User: How does a nanobody grip a surface that mixes charged, polar and oily groups? The target is mRNA interferase.

Target sequence: MIRRGEIYYADLSPVKGSEQGGIRPVLIIQNDIGNKFSPTVIVAAVTAKIQKAKLLTHVEVKSSKKGLNKNSVILLEQIRTIDKQRLTDRVTVLDKKVMKEVDNSLKISLSLVTF

Starting binder: EVQVVESGGGLVQPGGSLRLSCAASGFSSSTPIRFMAWYRQAPGNQHERVAIISLSGRARYRDSVKGRFTISRDNAKNTGYLQMNSLKSEDTAVYYCATIVDAEDEDDYNRTYWGQGTQVTVSS

A model of the two together, with the target as the first chain:
Amino acid sequence: MIRRGEIYYADLSPVKGSEQGGIRPVLIIQNDIGNKFSPTVIVAAVTAKIQKAKLLTHVEVKSSKKGLNKNSVILLEQIRTIDKQRLTDRVTVLDKKVMKEVDNSLKISLSLVTF
Amino acid sequence: EVQVVESGGGLVQPGGSLRLSCAASGFSSSTPIRFMAWYRQAPGNQHERVAIISLSGRARYRDSVKGRFTISRDNAKNTGYLQMNSLKSEDTAVYYCATIVDAEDEDDYNRTYWGQGTQVTVSS
Repeated sequence: MIRRGEIYYADLSPVKGSEQGGIRPVLIIQNDIGNKFSPTVIVAAVTAKIQKAKLLTHVEVKSSKKGLNKNSVILLEQIRTIDKQRLTDRVTVLDKKVMKEVDNSLKISLSLVTF
Repeated sequence: EVQVVESGGGLVQPGGSLRLSCAASGFSSSTPIRFMAWYRQAPGNQHERVAIISLSGRARYRDSVKGRFTISRDNAKNTGYLQMNSLKSEDTAVYYCATIVDAEDEDDYNRTYWGQGTQVTVSS
């Protein structure tokens, strides 16, 4: 079963313009009721491209043996709904500390908080 | 030098079977092939992904080939396979193997290397 906070490889092709594409890690940000019953999931893109000017919507994740094999950034401004069939292998599960950062960045990205 | 070479295409009657092979070489021993995939393109159509298999052996299929096609891989040989059964005229296309590895540059998480393609023709 797919759960919020899990990272999967997903095929995000085709894409347009500045969207993040290709086969890459994505973070599941959809609630677990949706993850259980919907044919689709809501994900945030993950990139190994480290930006010099960080946005408040970016969450950094360091590489690890059991997790992502590259230092990465979760891009909470790059949210997509995708079919579950685009998901392949599970990579890892983010801990609660990182998911708190994700939650805050989502609120910023979606204008749910004043900053 | 990275090489991806498909084989096993040919002419077959409807309802027949073919097995495609994809031999991948030239990759660093420390850089595993994360995914192997088969795409196809018929004249006048866009590329479509037919099947993909992860390093752990988890496979996904296009709905139109589910139950008829089976993707597999031999990780020790860096070789992928597509077993195609119950072939239909609609399966006629050039079939391409794609190998997806970790990219070494900062712009992408992985890189795809393509083979030259192998023709599959399903016809009476």

Expert: It must make up for the water it displaces with close packing and suitable polar partners. All structures and binding effects here are computed rather than measured, so they may be mistaken. Numbering runs sequentially along each chain, with no antibody scheme, and every mutation is in the binder.

User: What happens with phenylalanine in place of Glu106, in CDR3?

Expert: The starting binder has no reliable placement, so Glu106 has no assignable partners. The predicted effect is neutral, and the start remains the working design. Phe106 hydrogen-bonds to target Lys70 through its backbone, which requires no aromatic ring.

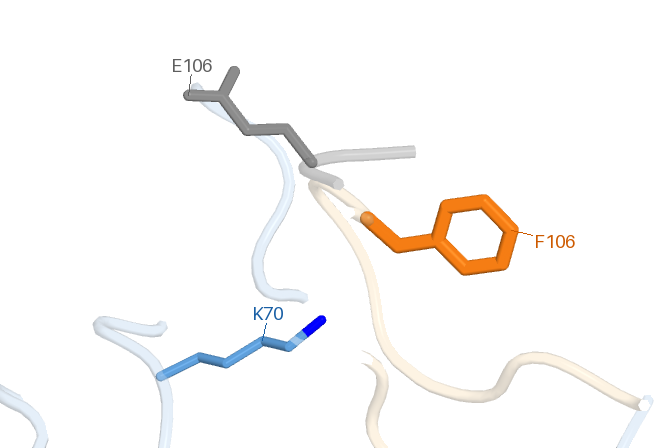
Phenylalanine (orange) in place of Glu106 (gray) is shown near target Lys70 (blue), with the old binder overlaid on the new pose. Dashes in these pictures mark polar contacts in a single prediction; the discussion ignores those that don't recur across predictions.

User: And phenylalanine in place of Ser54, in CDR2?

Expert: Ser54 likewise has no defined contacts. The modelled interaction stays about the same, so serine stays. The binder still lacks a settled position, leaving no contacts to interpret.

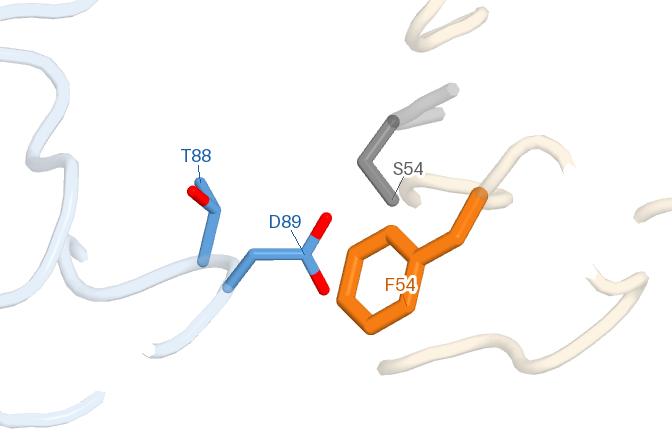
Phenylalanine in place of Ser54 is shown with target Thr88 and Asp89.

User: What about aspartate in place of Ser56, tyrosine in place of Arg58 and isoleucine in place of Asp102?

Expert: The first two sit in CDR2 and the third in CDR3, all without trustworthy contacts. Together they are expected to hurt and are dropped. Placement remains uncertain, and no single mutation can be blamed.

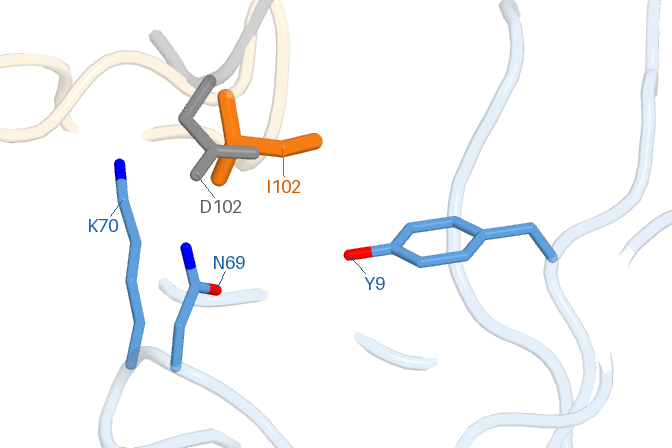
Isoleucine in place of Asp102 is shown with target Tyr9, Asn69 and Lys70.

User: Phenylalanine in place of Tyr109, in CDR3?

Expert: The tyrosine's partners are undefined. This mutation is predicted to be helpful and enters the working design. The binder now adopts a definite pose, with Phe109 against target Pro25, Val46, Thr47, Ala48, Leu68, Lys70 and Ser72. Only a hydroxyl is removed, which suggests that this largely nonpolar pocket accommodates it poorly.

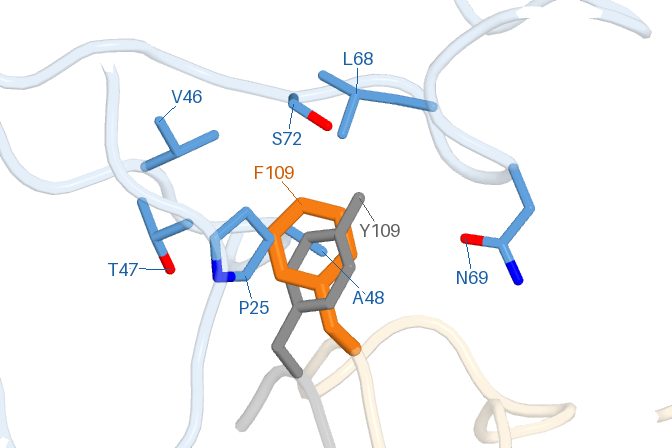
Phenylalanine in place of Tyr109 is shown with target residues including Pro25, Val46, Ala48 and Leu68.

User: Methionine in place of Ser54?

Expert: In the working design, this CDR2 serine hydrogen-bonds to target Asp89. The modelled interaction gets weaker, so serine is retained. Methionine rests against target Thr88 and Asp89, and the pose shifts. The framework gains contacts, but binder Leu55 and Ser56 lose their backbone bonds to target Asp89, and binder Phe35 leaves target Thr88. The added bulk probably displaces a closely fitted loop.

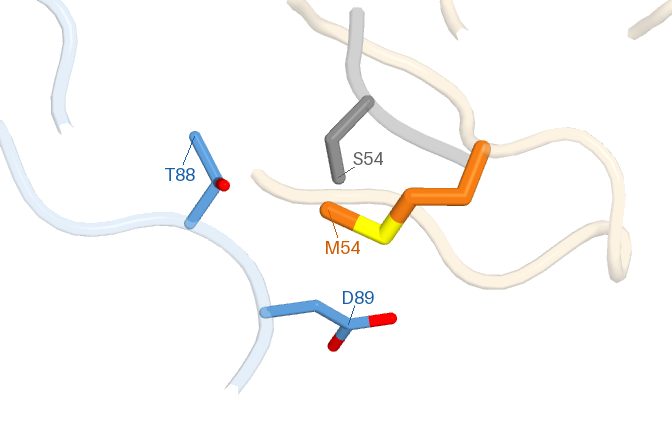
Methionine in place of Ser54 is shown with target Thr88 and Asp89.

User: How does lysine in place of Arg58 fare?

Expert: Arg58, in CDR2, lies against target Thr88. The predicted effect is positive, and lysine is carried forward. It keeps that contact, while binder Arg34 loses its packing with target Tyr9. These contacts do not explain the gain.

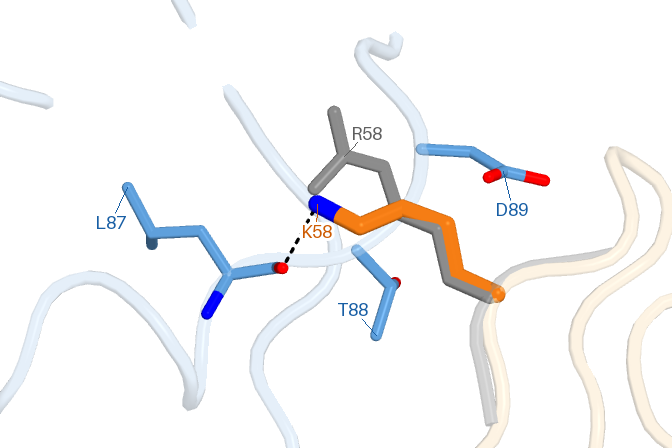
Lysine in place of Arg58 is shown with target Leu87, Thr88 and Asp89.

User: Glutamate in place of Asn110, in CDR3?

Expert: Asn110 hydrogen-bonds to the backbone of target Ile23. The mutation is predicted to be harmful and is left out. Glutamate lies against Ile23 without that bond, although binder Arg34 regains target Tyr9 and the backbone of binder Asp108 bonds to target Lys70. Holding a charge beside an oily side chain may be costly.

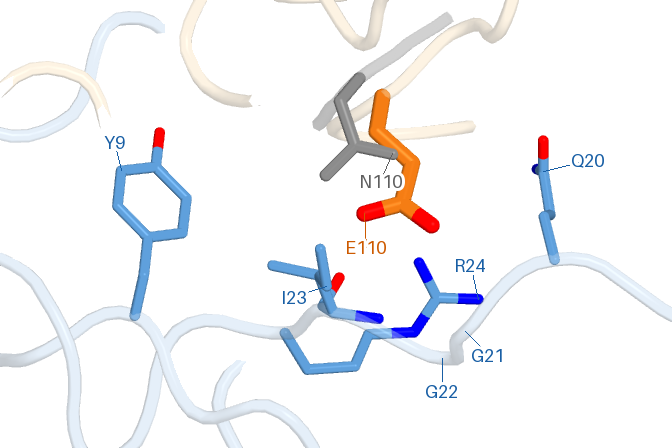
Glutamate in place of Asn110 is shown with target residues including Tyr9, Ile23 and Arg24.

User: What about leucine in place of Phe109?

Expert: The ring nestles among target Pro25, Val46, Thr47, Ala48, Leu68 and Ser72. Leucine is expected to hurt, so phenylalanine stays. Leucine reaches only target Pro25, Ala48 and Lys70. It probably underfills the pocket, and a new hydrogen bond from binder Asp102 to target Tyr9 appears not to compensate.

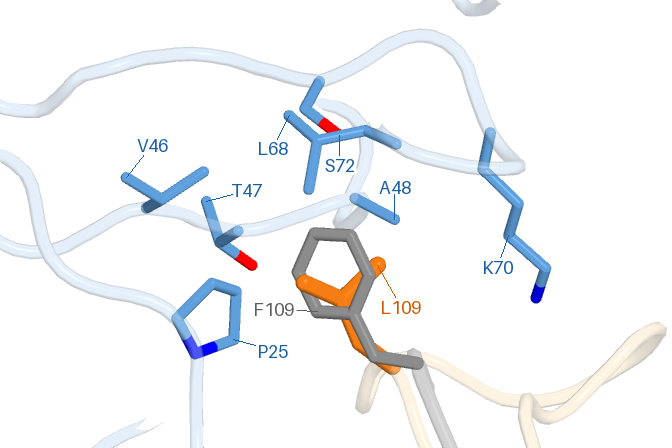
Leucine in place of Phe109 is shown with target residues including Pro25, Val46, Ala48 and Lys70.

User: Lysine in place of Ala103, in CDR3?

Expert: Ala103 only grazes target Asn69 and Lys70. The predicted effect is negative, and alanine remains. Lys103 makes a backbone hydrogen bond to target Lys70, while binder Arg62 meets target Val15 and approaches target Lys16. Repulsion between positive charges at either spot could be responsible.

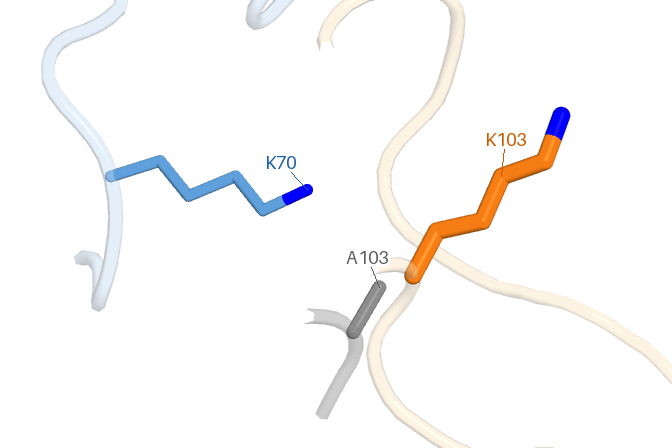
Lysine in place of Ala103 is shown with target Lys70.

User: And leucine in place of Phe35, in CDR1?

Expert: Phe35 touches target Tyr9, Ile23 and Thr88. The modelled interaction gets much weaker, and the variant is discarded. The binder no longer has a dependable pose. The broad ring likely anchors it by bridging three separate stretches of the target chain.

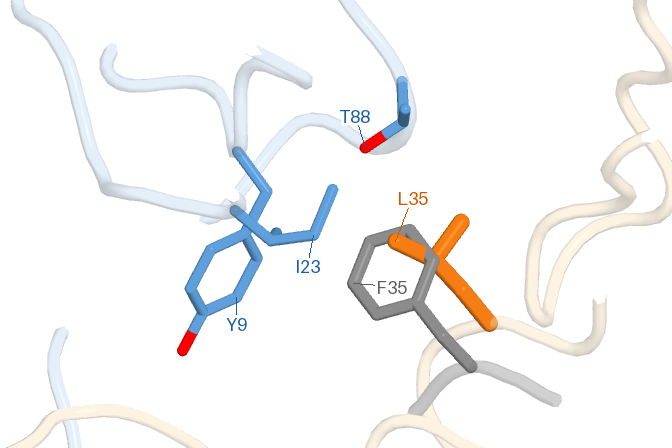
Leucine in place of Phe35 is shown with target Tyr9, Ile23 and Thr88.

User: Asparagine in place of Asp107, in CDR3?

Expert: Asp107 brushes target Ala48 and Lys49. Asparagine is expected to help and joins the working design. Its contacts stay light but extend to target Ile50, and binder Trp114 meets target Gln20. A neutral amide may be easier to shield from water here than a carboxylate.

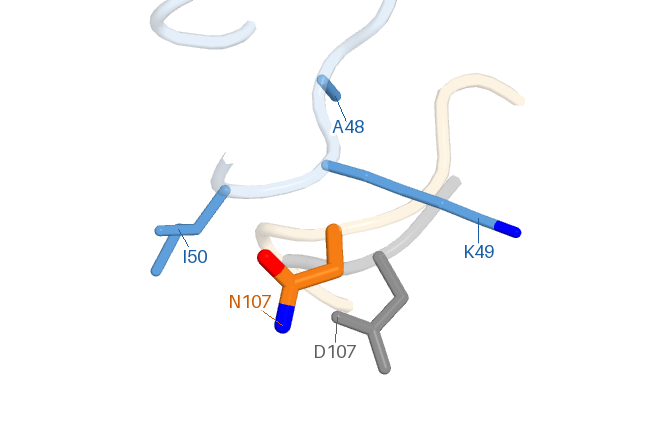
Asparagine in place of Asp107 is shown with target Ala48, Lys49 and Ile50.

User: What does methionine in place of Asn110 do?

Expert: Asn110 still bonds to the backbone of target Ile23. With methionine the modelled interaction gets stronger, so it is kept. Met110 leans on target Tyr9, giving up that bond, and binder Asp105 loses its backbone bond to target Lys70. Since glutamate also gives up the Ile23 bond, the likely distinction is that this patch prefers nonpolar side chains.

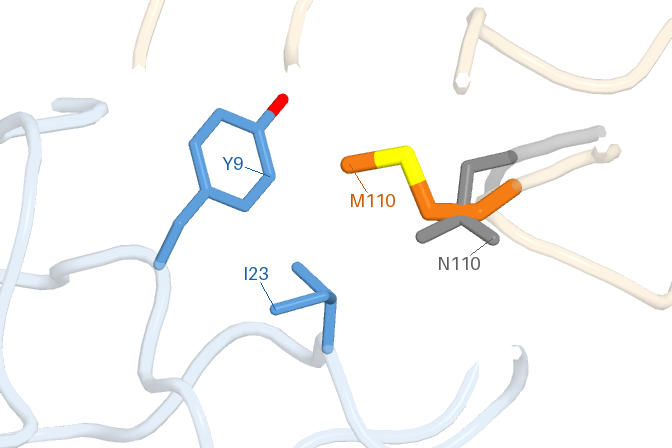
Methionine in place of Asn110 is shown with target Tyr9 and Ile23.

User: Glutamate in place of Thr112, in CDR3?

Expert: Thr112 sits against target Gln20. The mutation is predicted to be harmless but no help, and is not adopted. Glutamate keeps that contact and hydrogen-bonds to the backbone of target Gly21, while binder Asp105 regains its bond to target Lys70. These bonds may merely replace ones made with water.

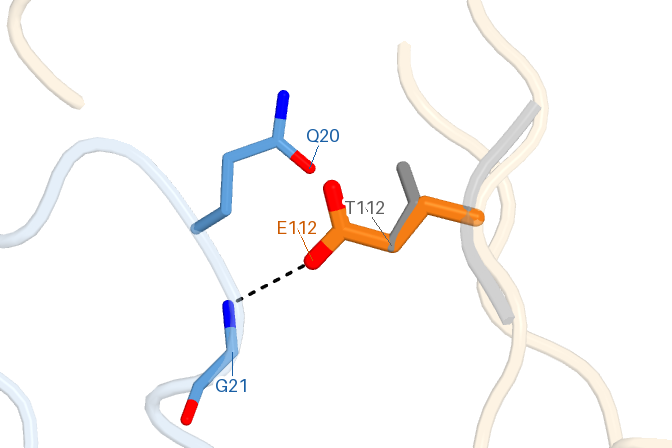
Glutamate in place of Thr112 is shown with target Gln20 and Gly21.

User: Arginine in place of Ala98, at the base of CDR3?

Expert: Ala98 has no lasting contact with the target. Predicted binding is essentially unchanged, so alanine stays. Arginine finds no steady partner either, which probably explains the result, though binder Asp105 again bonds to target Lys70.

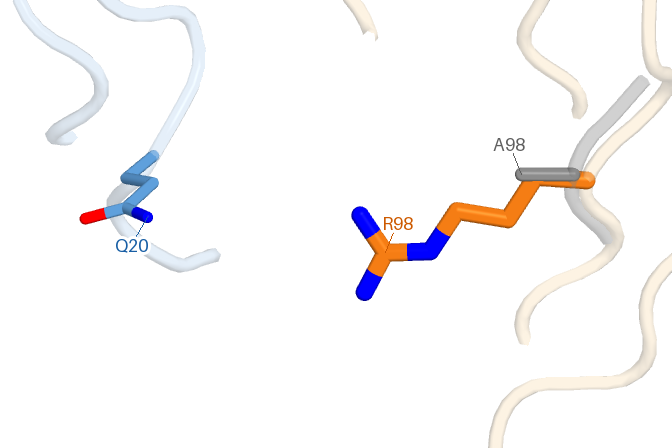
Arginine in place of Ala98 is shown with target Gln20.

User: How about proline in place of Asp105, in CDR3?

Expert: Asp105 only skims target Lys70. The predicted effect is strongly negative, and aspartate is retained. Proline skims the same residue, while binder Arg34 gains packing with target Tyr9 and binder Asp108 a backbone bond to target Lys70. The contacts do not account for the loss. Proline restricts the backbone and lacks an amide hydrogen, so it may disturb the loop's shape.

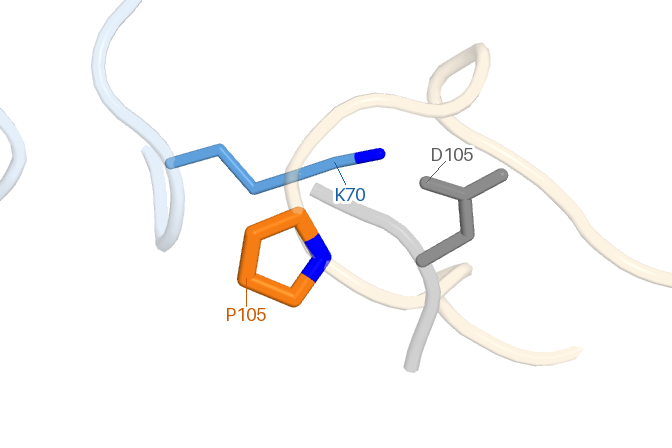
Proline in place of Asp105 is shown with target Lys70.

User: What about glutamate in place of Asp108, phenylalanine in place of Met110 and glutamate in place of Thr112, all in CDR3?

Expert: Asp108 lightly touches target Ala48 and Lys70, Met110 meets target Tyr9, and Thr112 meets target Gln20. The combination is expected to help, and all three enter the working design. Glu108 adds a faint contact with target Lys49, Phe110 spans target Tyr9 and Ile23, and Glu112 has no steady partner. Binder Arg60 now packs against target Arg86, and binder Asn107 against target Ile50. The ring's wider coverage is a plausible contributor, but no variant isolates it.

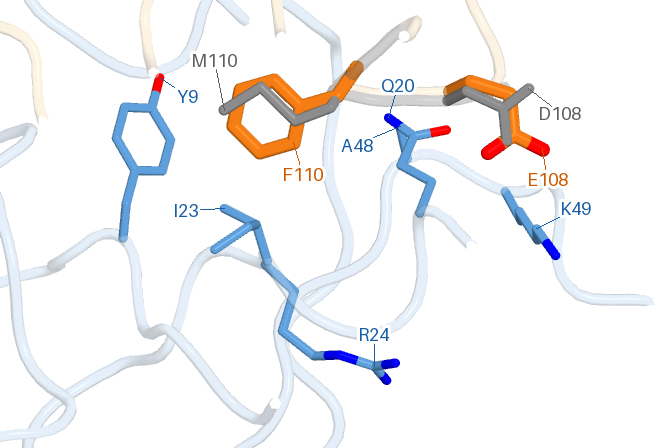
Phenylalanine in place of Met110 and glutamate in place of Asp108 are shown with target residues including Tyr9, Ile23, Ala48 and Lys49.

User: Isoleucine in place of Thr31, in CDR1?

Expert: Thr31 makes no persistent target contact. The mutation is expected neither to help nor to hurt, so threonine remains. Isoleucine makes none either, probably because this position lies outside the interface.

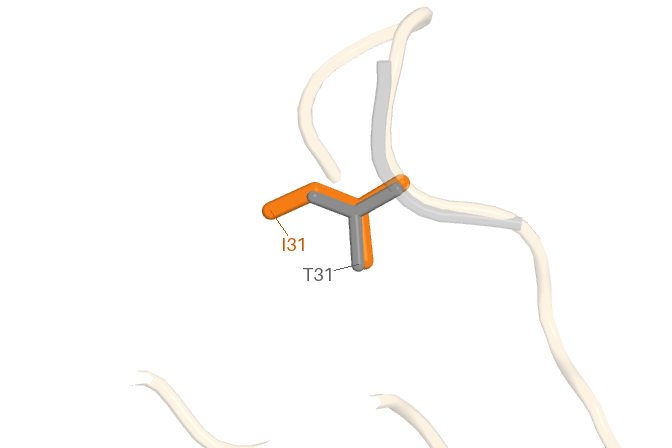
Isoleucine in place of Thr31 is shown with no target residue near enough to draw.

User: And isoleucine in place of both Thr31 and Pro32, with serine in place of Ala103?

Expert: The two CDR1 residues have no steady partners, while the backbone of Ala103 now bonds to target Lys70. The predicted effect is neutral, and the working design stands. Neither isoleucine engages the target, and serine preserves the backbone bond, so the interface seems little altered.

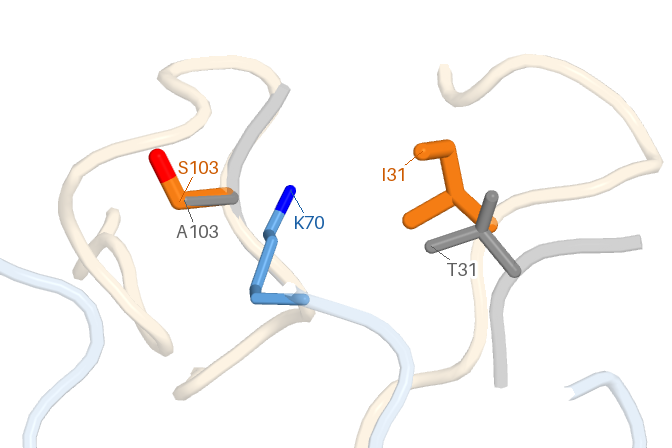
Serine in place of Ala103 and isoleucine in place of Thr31 are shown with target Lys70.

User: Which design comes out best overall?

Expert: The working design, whose predicted binding is far better than the start's, with a confidently modelled interface. It carries lysine in place of Arg58, asparagine in place of Asp107, glutamate in place of both Asp108 and Thr112, and phenylalanine in place of both Tyr109 and Asn110.

Final binder: EVQVVESGGGLVQPGGSLRLSCAASGFSSSTPIRFMAWYRQAPGNQHERVAIISLSGKARYRDSVKGRFTISRDNAKNTGYLQMNSLKSEDTAVYYCATIVDAEDENEFFREYWGQGTQVTVSS

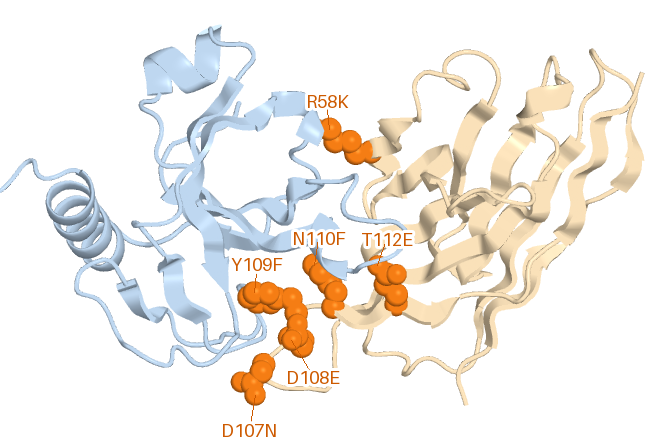
The whole final complex is shown with the target pale blue, the binder pale orange and side chains that differ from the start as orange spheres.

User: So what does this target want from a binder?

Expert: The predictions favor nonpolar anchors: binder Phe35 across target Tyr9, Ile23 and Thr88, binder Phe109 in the pocket around target Pro25 and Val46, and methionine or phenylalanine at binder position 110 beside target Tyr9.

Polar contacts surround them. A small Ser54, with Ser56 and the backbone of Leu55, lets CDR2 hydrogen-bond to target Asp89. Binder Arg49 and Arg60 form salt bridges with target Asp11, though no variant tests them, and binder Asp102 and Ala103 bond to target Asn69 and Lys70, respectively. Lysine is favored at binder position 58, by target Thr88, and neutral asparagine at 107, by target Ile50.

In the binder, the predictions argue against leucine at 35 or 109, a ring hydroxyl at 109, bulk at 54, lysine at 103, proline at 105 and negative charge at 110.